A minibinder along a strand of the chaperone LpfB

An isoleucine lay at the centre of this site on LpfB, a chaperone of Salmonella typhimurium, in a strand where hydrophobic side chains accompanied backbone groups available for pairing. A 64-residue minibinder was edited against it. All structures were modelled, and every gain, loss or retention of binding was computed rather than measured.

Target: GGVALSSTRVIYDGSRKEASLTVNNKSTTDEFLIQSWIDDANGNKKTPFIITPPLFKLSPTKNNVLRIVNTTNTLPQDRESVYWINVKAIPAKSEDAEAKNVLQIAVRTRLKLFYRPAGLKGNSMDGWNKLQFTSAGANQIKVENPSAFNLTFNKFYANGRDIEKTGMVPAKGSLNIELPAGTGKVSEVKYNIINDFGTAGDMLTQRVN

Starting binder: MLFIMEIPIKVGNETFFYEVEAEADNEREFYEKIYEELLEEFEDNEVVLEMLKKYLEKELKEDE

This is the structural model for those sequences.
Amino acid sequence: GGVALSSTRVIYDGSRKEASLTVNNKSTTDEFLIQSWIDDANGNKKTPFIITPPLFKLSPTKNNVLRIVNTTNTLPQDRESVYWINVKAIPAKSEDAEAKNVLQIAVRTRLKLFYRPAGLKGNSMDGWNKLQFTSAGANQIKVENPSAFNLTFNKFYANGRDIEKTGMVPAKGSLNIELPAGTGKVSEVKYNIINDFGTAGDMLTQRVN
Amino acid sequence: MLFIMEIPIKVGNETFFYEVEAEADNEREFYEKIYEELLEEFEDNEVVLEMLKKYLEKELKEDE
């Protein structure tokens, strides 16, 4: 513990050569070995990105910058793509750790990396009120996203009930949201979306068709 | 973002890892979300439980 990242997601601007993410050791006493990698939704590390340095030591109160570079020209240019950055903070080895009864706890963070092609018009906020909600089988709502941006829910309410397990609606794709058993017919949803800076936007209301 | 904590547990000469995870924006939120799960998981392991309590209390105080 004590390692913080400069953001909760990274937007890779497709017109630029790289993106960055700062890793800060807020501890005044502990040193960490920082390990970083990028994977896809299934955990596969073979991706169109590299992250560097992949391994470094981070002294108390110091920070360092991770650089993320797109290495291919194969990504779609009509929509955002999503990958994940992993940053694992491993306590530095201590010869006396066992004698001091100190748990060597490692904490990993996994955050979204959005590849945003240079030619996309508008911004992710333009699509927030364009999400379409339909009933899908027993106790599910299908959410369709016609926009070119991946949209991540912050809060989501179905007929006033807070639904905690939601997720991200892929660009030009869909997401099924599970509702608690016995919820009944949902006619209305209220939600807000997380912006590029990790801040929740205003609450929106949509009908469920 | 997803936070994942790996807790080393020694059983004889072997080390096993218990993992706990939660969606959070920062470590304080993460630790607060997993606190009760950890207490329940290790209620029968007094040594590990006390070390976890000390770790979590330290981390939560430093983020104030």

That isoleucine, target I105, was covered by binder M5, I7, P8 and Y55. The binder's first strand paired with the backbone of target A106, R108 and R110, while its second helix rested on target L103. Each trial edited the best binder so far, called the parent sequence.

Trial 1, E27→L, L39→M and K53→R, was predicted to be neutral and was not kept. In the first helix, leucine 27 exchanged a hydrogen bond to the target G2 backbone for packing against G2 and V3, perhaps an even trade. Positions 39 and 53 made no lasting target contact.

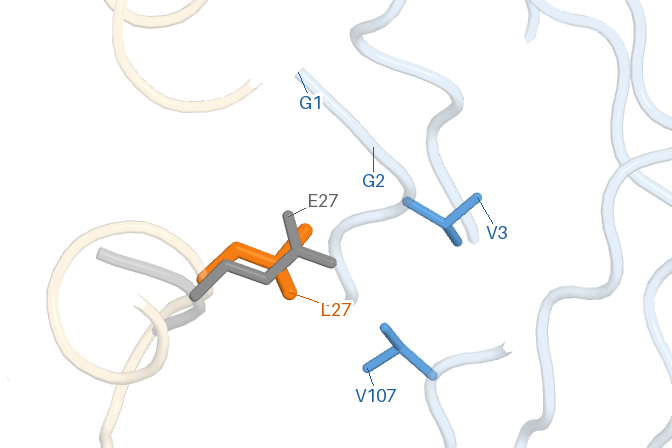
E27→L near target G1, G2, V3 and V107, with the old side chain gray, the new one orange and target residues blue. These views use one predicted model apiece and draw its polar contacts as dashes; a bond that most other predictions lack is treated as absent in the text.

Trial 2 combined M1→W, L2→R, L52→I and E59→Q, and was predicted to impair binding severely. No reliable pose emerged to explain why. M1 had nestled against target T8, T109 and L111, where rigid tryptophan might fit poorly, but no edit was isolated.

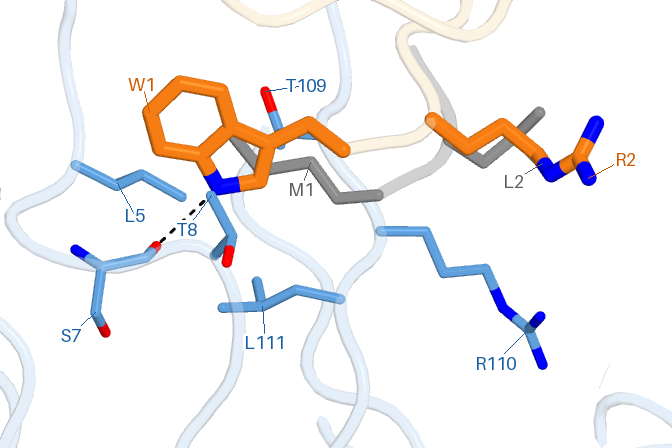
M1→W and L2→R beside target T8, T109, R110 and L111.

In trial 3, M1→D, E27→T and M51→L were strongly disfavored by the calculation. Aspartate lost methionine's contact with target L111, threonine only grazed target V3, and leucine 51 gave up target V102. A short, charged residue plausibly suited L111 poorly, although the other losses may also have mattered.

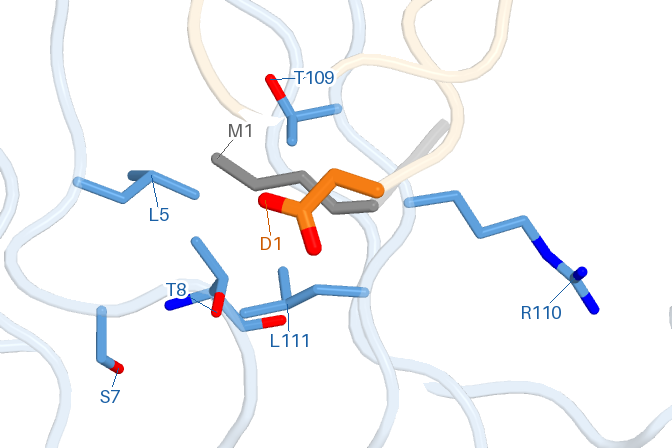
M1→D beside target T8, T109 and L111.

With E27→L, E46→P and L52→I, trial 4 slightly underperformed in silico. Leucine 27 again met target G2 and V3, and isoleucine 52 preserved contact with target L103. Proline 46, in the second helix, did not engage the target, so the contacts offered no clear cause.

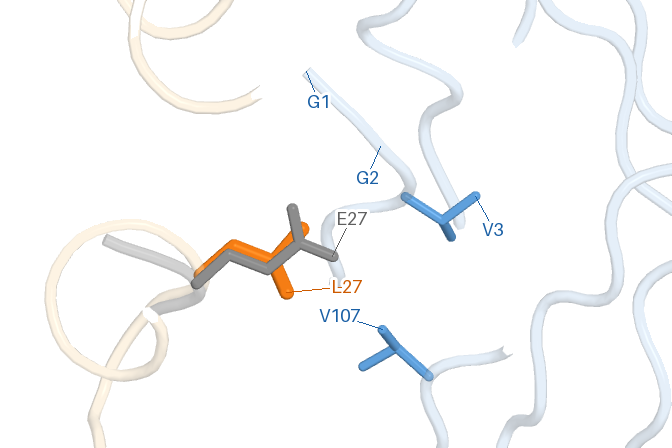
E27→L with target G1, G2, V3 and V107.

Trial 5 introduced E6→Y, I7→L, V20→I and E27→L, and was predicted to destabilize the complex greatly. Tyrosine could not retain glutamate's salt bridge to target K88, but without a dependable pose the cause remained unknown.

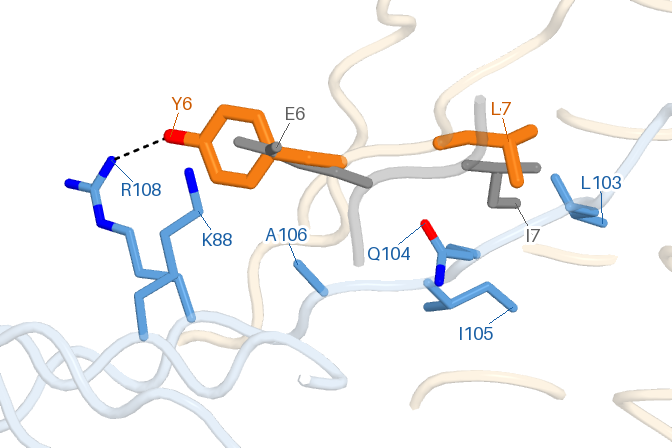
E6→Y and I7→L near target K88, I105, A106 and R108.

The edits of trial 6, I7→M, E27→L, L52→I and D63→F, were together predicted to be neutral. Position 7 shifted from target I105 to L103, which isoleucine 52 now scarcely reached, and position 63 lost its salt bridge to target K26. A new backbone hydrogen bond from binder P8 to target Q104 may have compensated. The starting binder remained the parent sequence.

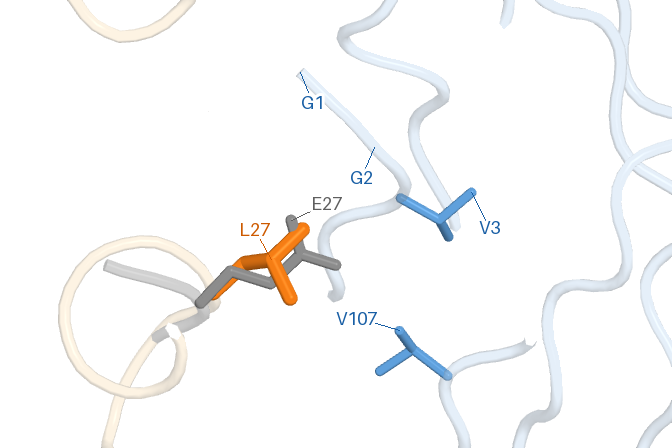
E27→L beside target G1, G2 and V3.

Trial 7, comprising E6→Y, P8→R, E27→L and L52→I, was predicted to improve binding and became the parent sequence. Tyrosine 6 replaced the salt bridge with packing against target K88, A106 and R108 and a hydrogen bond to R108, as suits an aromatic ring beside long basic side chains. Where proline had rested on target Q104 and I105, arginine 8 formed a salt bridge with target E95 and hydrogen bonds with Q104, including backbone pairing.

The pairing also extended to binder K10 and G12, opposite target V102 and K100. Proline lacks an amide hydrogen, so its removal may have let the strands close more regularly. Since E27→L and L52→I had appeared earlier without benefit, the strand edits were the likelier contributors, though their effects were not separated.

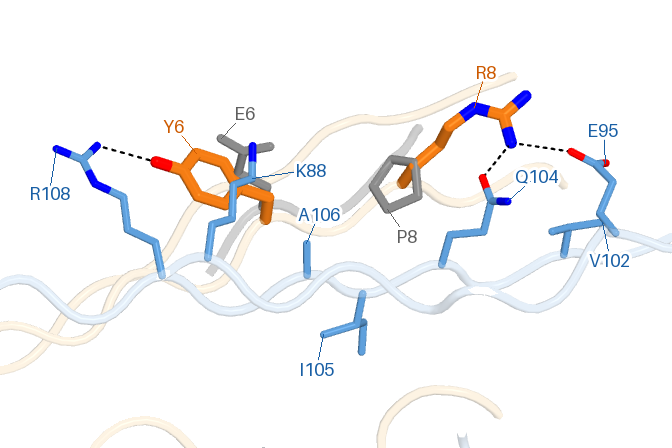
E6→Y and P8→R with target K88, E95, Q104, A106 and R108.

In trial 8, the set F3→L, V11→W and Y55→I was predicted to be deleterious and was discarded. Leucine 3 stayed against target T109, and tryptophan 11 settled on target N101. However, isoleucine 55 reached only target I105, whereas tyrosine had also covered L103, and binder R8 lost its salt bridge. Either loss could have contributed.

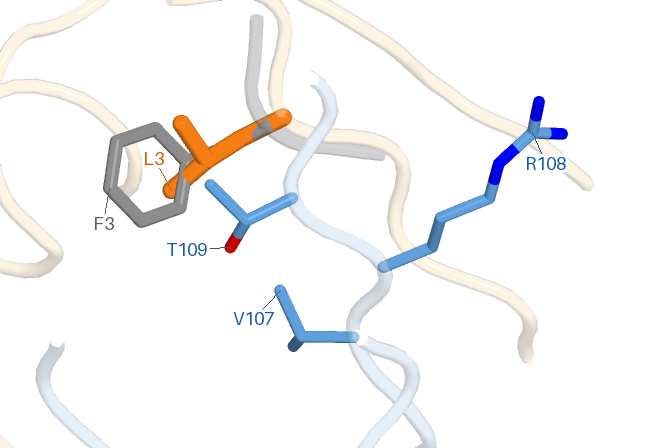
F3→L near target V107, R108 and T109.

Trial 9 brought F3→L, V48→A, Y55→W and E62→K, and slightly outperformed the parent sequence in silico. All were carried forward. Tryptophan 55 spanned target L103 and I105 as tyrosine had, suggesting that a broad ring suited this hydrophobic pair. Leucine 3 kept target T109, alanine 48 stayed out of contact, and lysine 62 loosened the contact with target G1. Binder K10 and G12 gained hydrogen bonds to target A99 and N101, which may have helped.

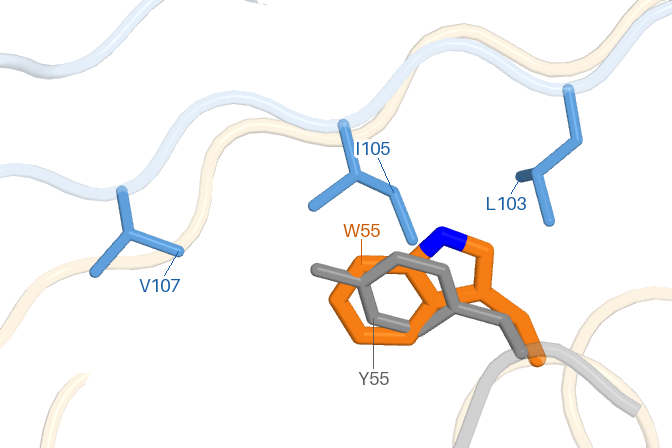
Y55→W beside target L103, I105 and V107.

For trial 10, I7→M, R8→Q, I52→L and W55→Y were predicted to leave binding unchanged and were not adopted. Glutamine 8 retained backbone pairing with target Q104 but lost the bridge to E95, possibly offset by methionine 7 lying closer against target I105. Both helix reversions preserved their contacts.

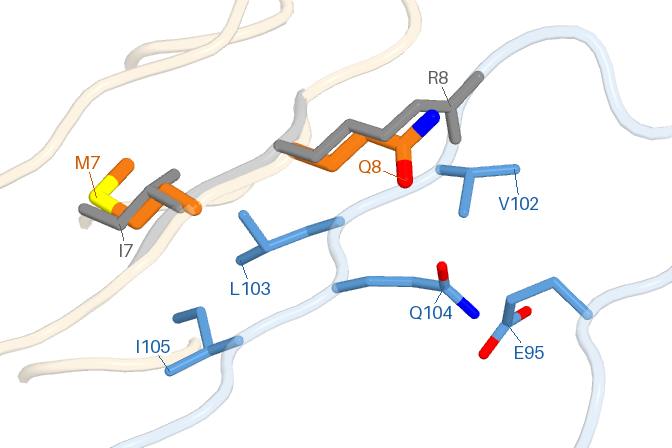
R8→Q and I7→M near target E95, Q104 and I105.

Trial 11, with I7→L, F16→I, N45→K and K61→R, was neither favored nor disfavored by the calculation, and the parent sequence stood. Leucine 7 sat against target I105, which isoleucine had only brushed, while the other edited residues lay off the interface. Losses elsewhere, including binder R8's salt bridge, may have cancelled any gain.

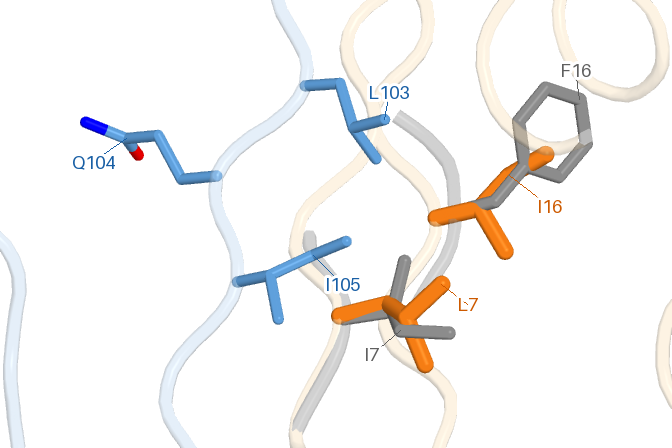
I7→L and F16→I with target L103, Q104 and I105.

Trial 12 made the edits L2→K, R8→Y, I9→L and E59→N, which were predicted to be neutral and were set aside. Lysine 2 kept its backbone pairing but brought a like charge near target R110. Tyrosine 8 lost the salt bridge yet lay against target V102 and Q104, still paired with the latter. Leucine 9 maintained contact with target L103, and residue 59 gained a backbone hydrogen bond to target G1.

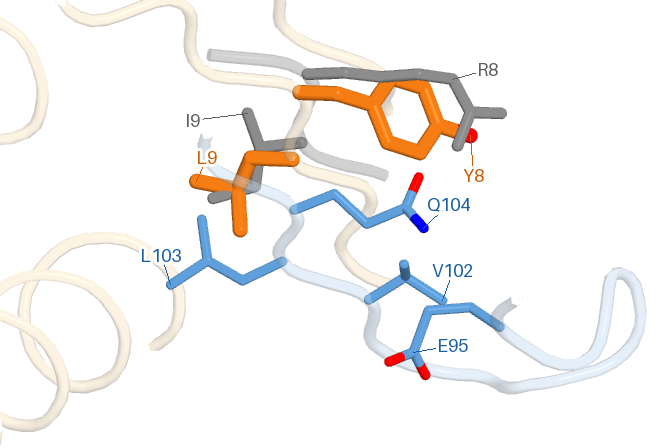
R8→Y and I9→L near target E95, V102, L103 and Q104.

In trial 13, I7→L, V47→I and D63→M were predicted to stabilize the complex slightly and entered the parent sequence. Leucine 7 and isoleucine 47 turned glancing contacts into packing against target I105 and N101, respectively, while position 63 lost its hydrogen bond to target G1. Because I7→L had brought no net gain in trial 11, the added bulk at 47 was a plausible but unproven contributor.

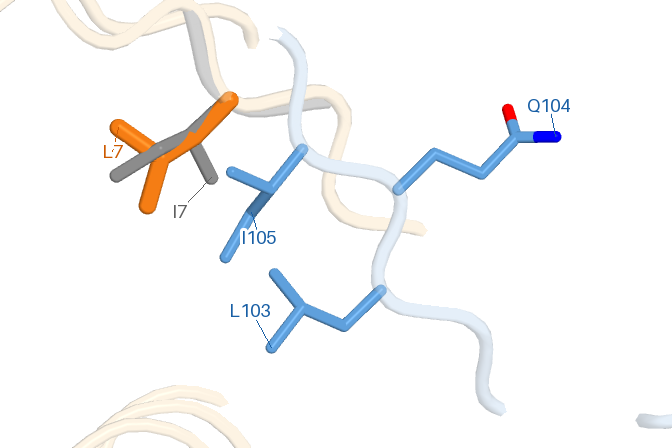
I7→L beside target L103, Q104 and I105.

Trial 14 joined L3→Q, N13→K, R28→K and K61→R, and matched the parent sequence in silico without replacing it. Glutamine 3 kept leucine's packing against target T109 and added a hydrogen bond, suggesting that this threonine accepted polar as well as hydrophobic neighbours. The other edited residues had no persistent target contact.

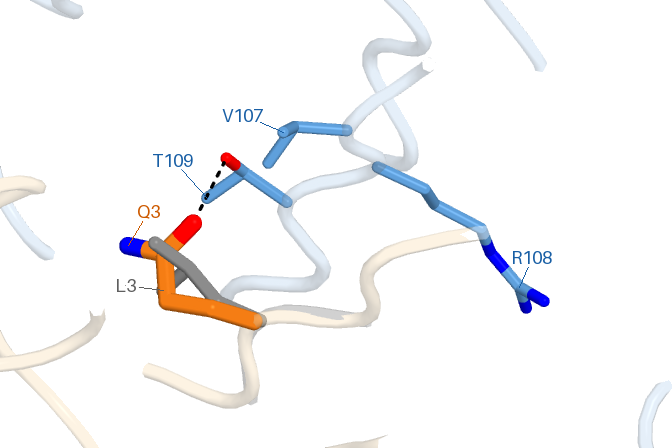
L3→Q near target V107, R108 and T109.

The best design came from trial 13 and far outperformed the starting binder in silico. It carried F3→L, E6→Y, I7→L, P8→R, E27→L, V47→I, V48→A, L52→I, Y55→W, E62→K and D63→M.

Final binder: MLLIMYLRIKVGNETFFYEVEAEADNLREFYEKIYEELLEEFEDNEIALEMIKKWLEKELKKME

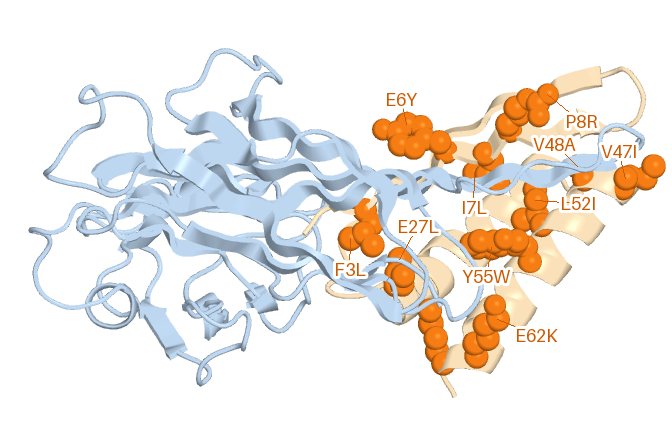
The final complex, with the target pale blue, the binder pale orange and side chains differing from the start as orange spheres.

Overall, the predictions favored a binder whose backbone, from position 2 to 12, paired along the target from R110 to K100. Within that stretch they favored methionine at 1 against target L111, hydrophobic residues at 5 and 7 against target I105, and tyrosine at 6 by target K88 and R108 together with a residue able to pair at 8. Arginine there reached target E95, although glutamine and tyrosine were tolerated in combination with other edits. On the second helix, the favored designs placed aliphatic side chains at 47, 51 and 52 over target N101 to L103, and an aromatic ring at 55 across target L103 and I105. The features to avoid, each inferred from grouped edits, were proline at 8, aspartate or tryptophan at 1, and isoleucine in place of the ring at 55.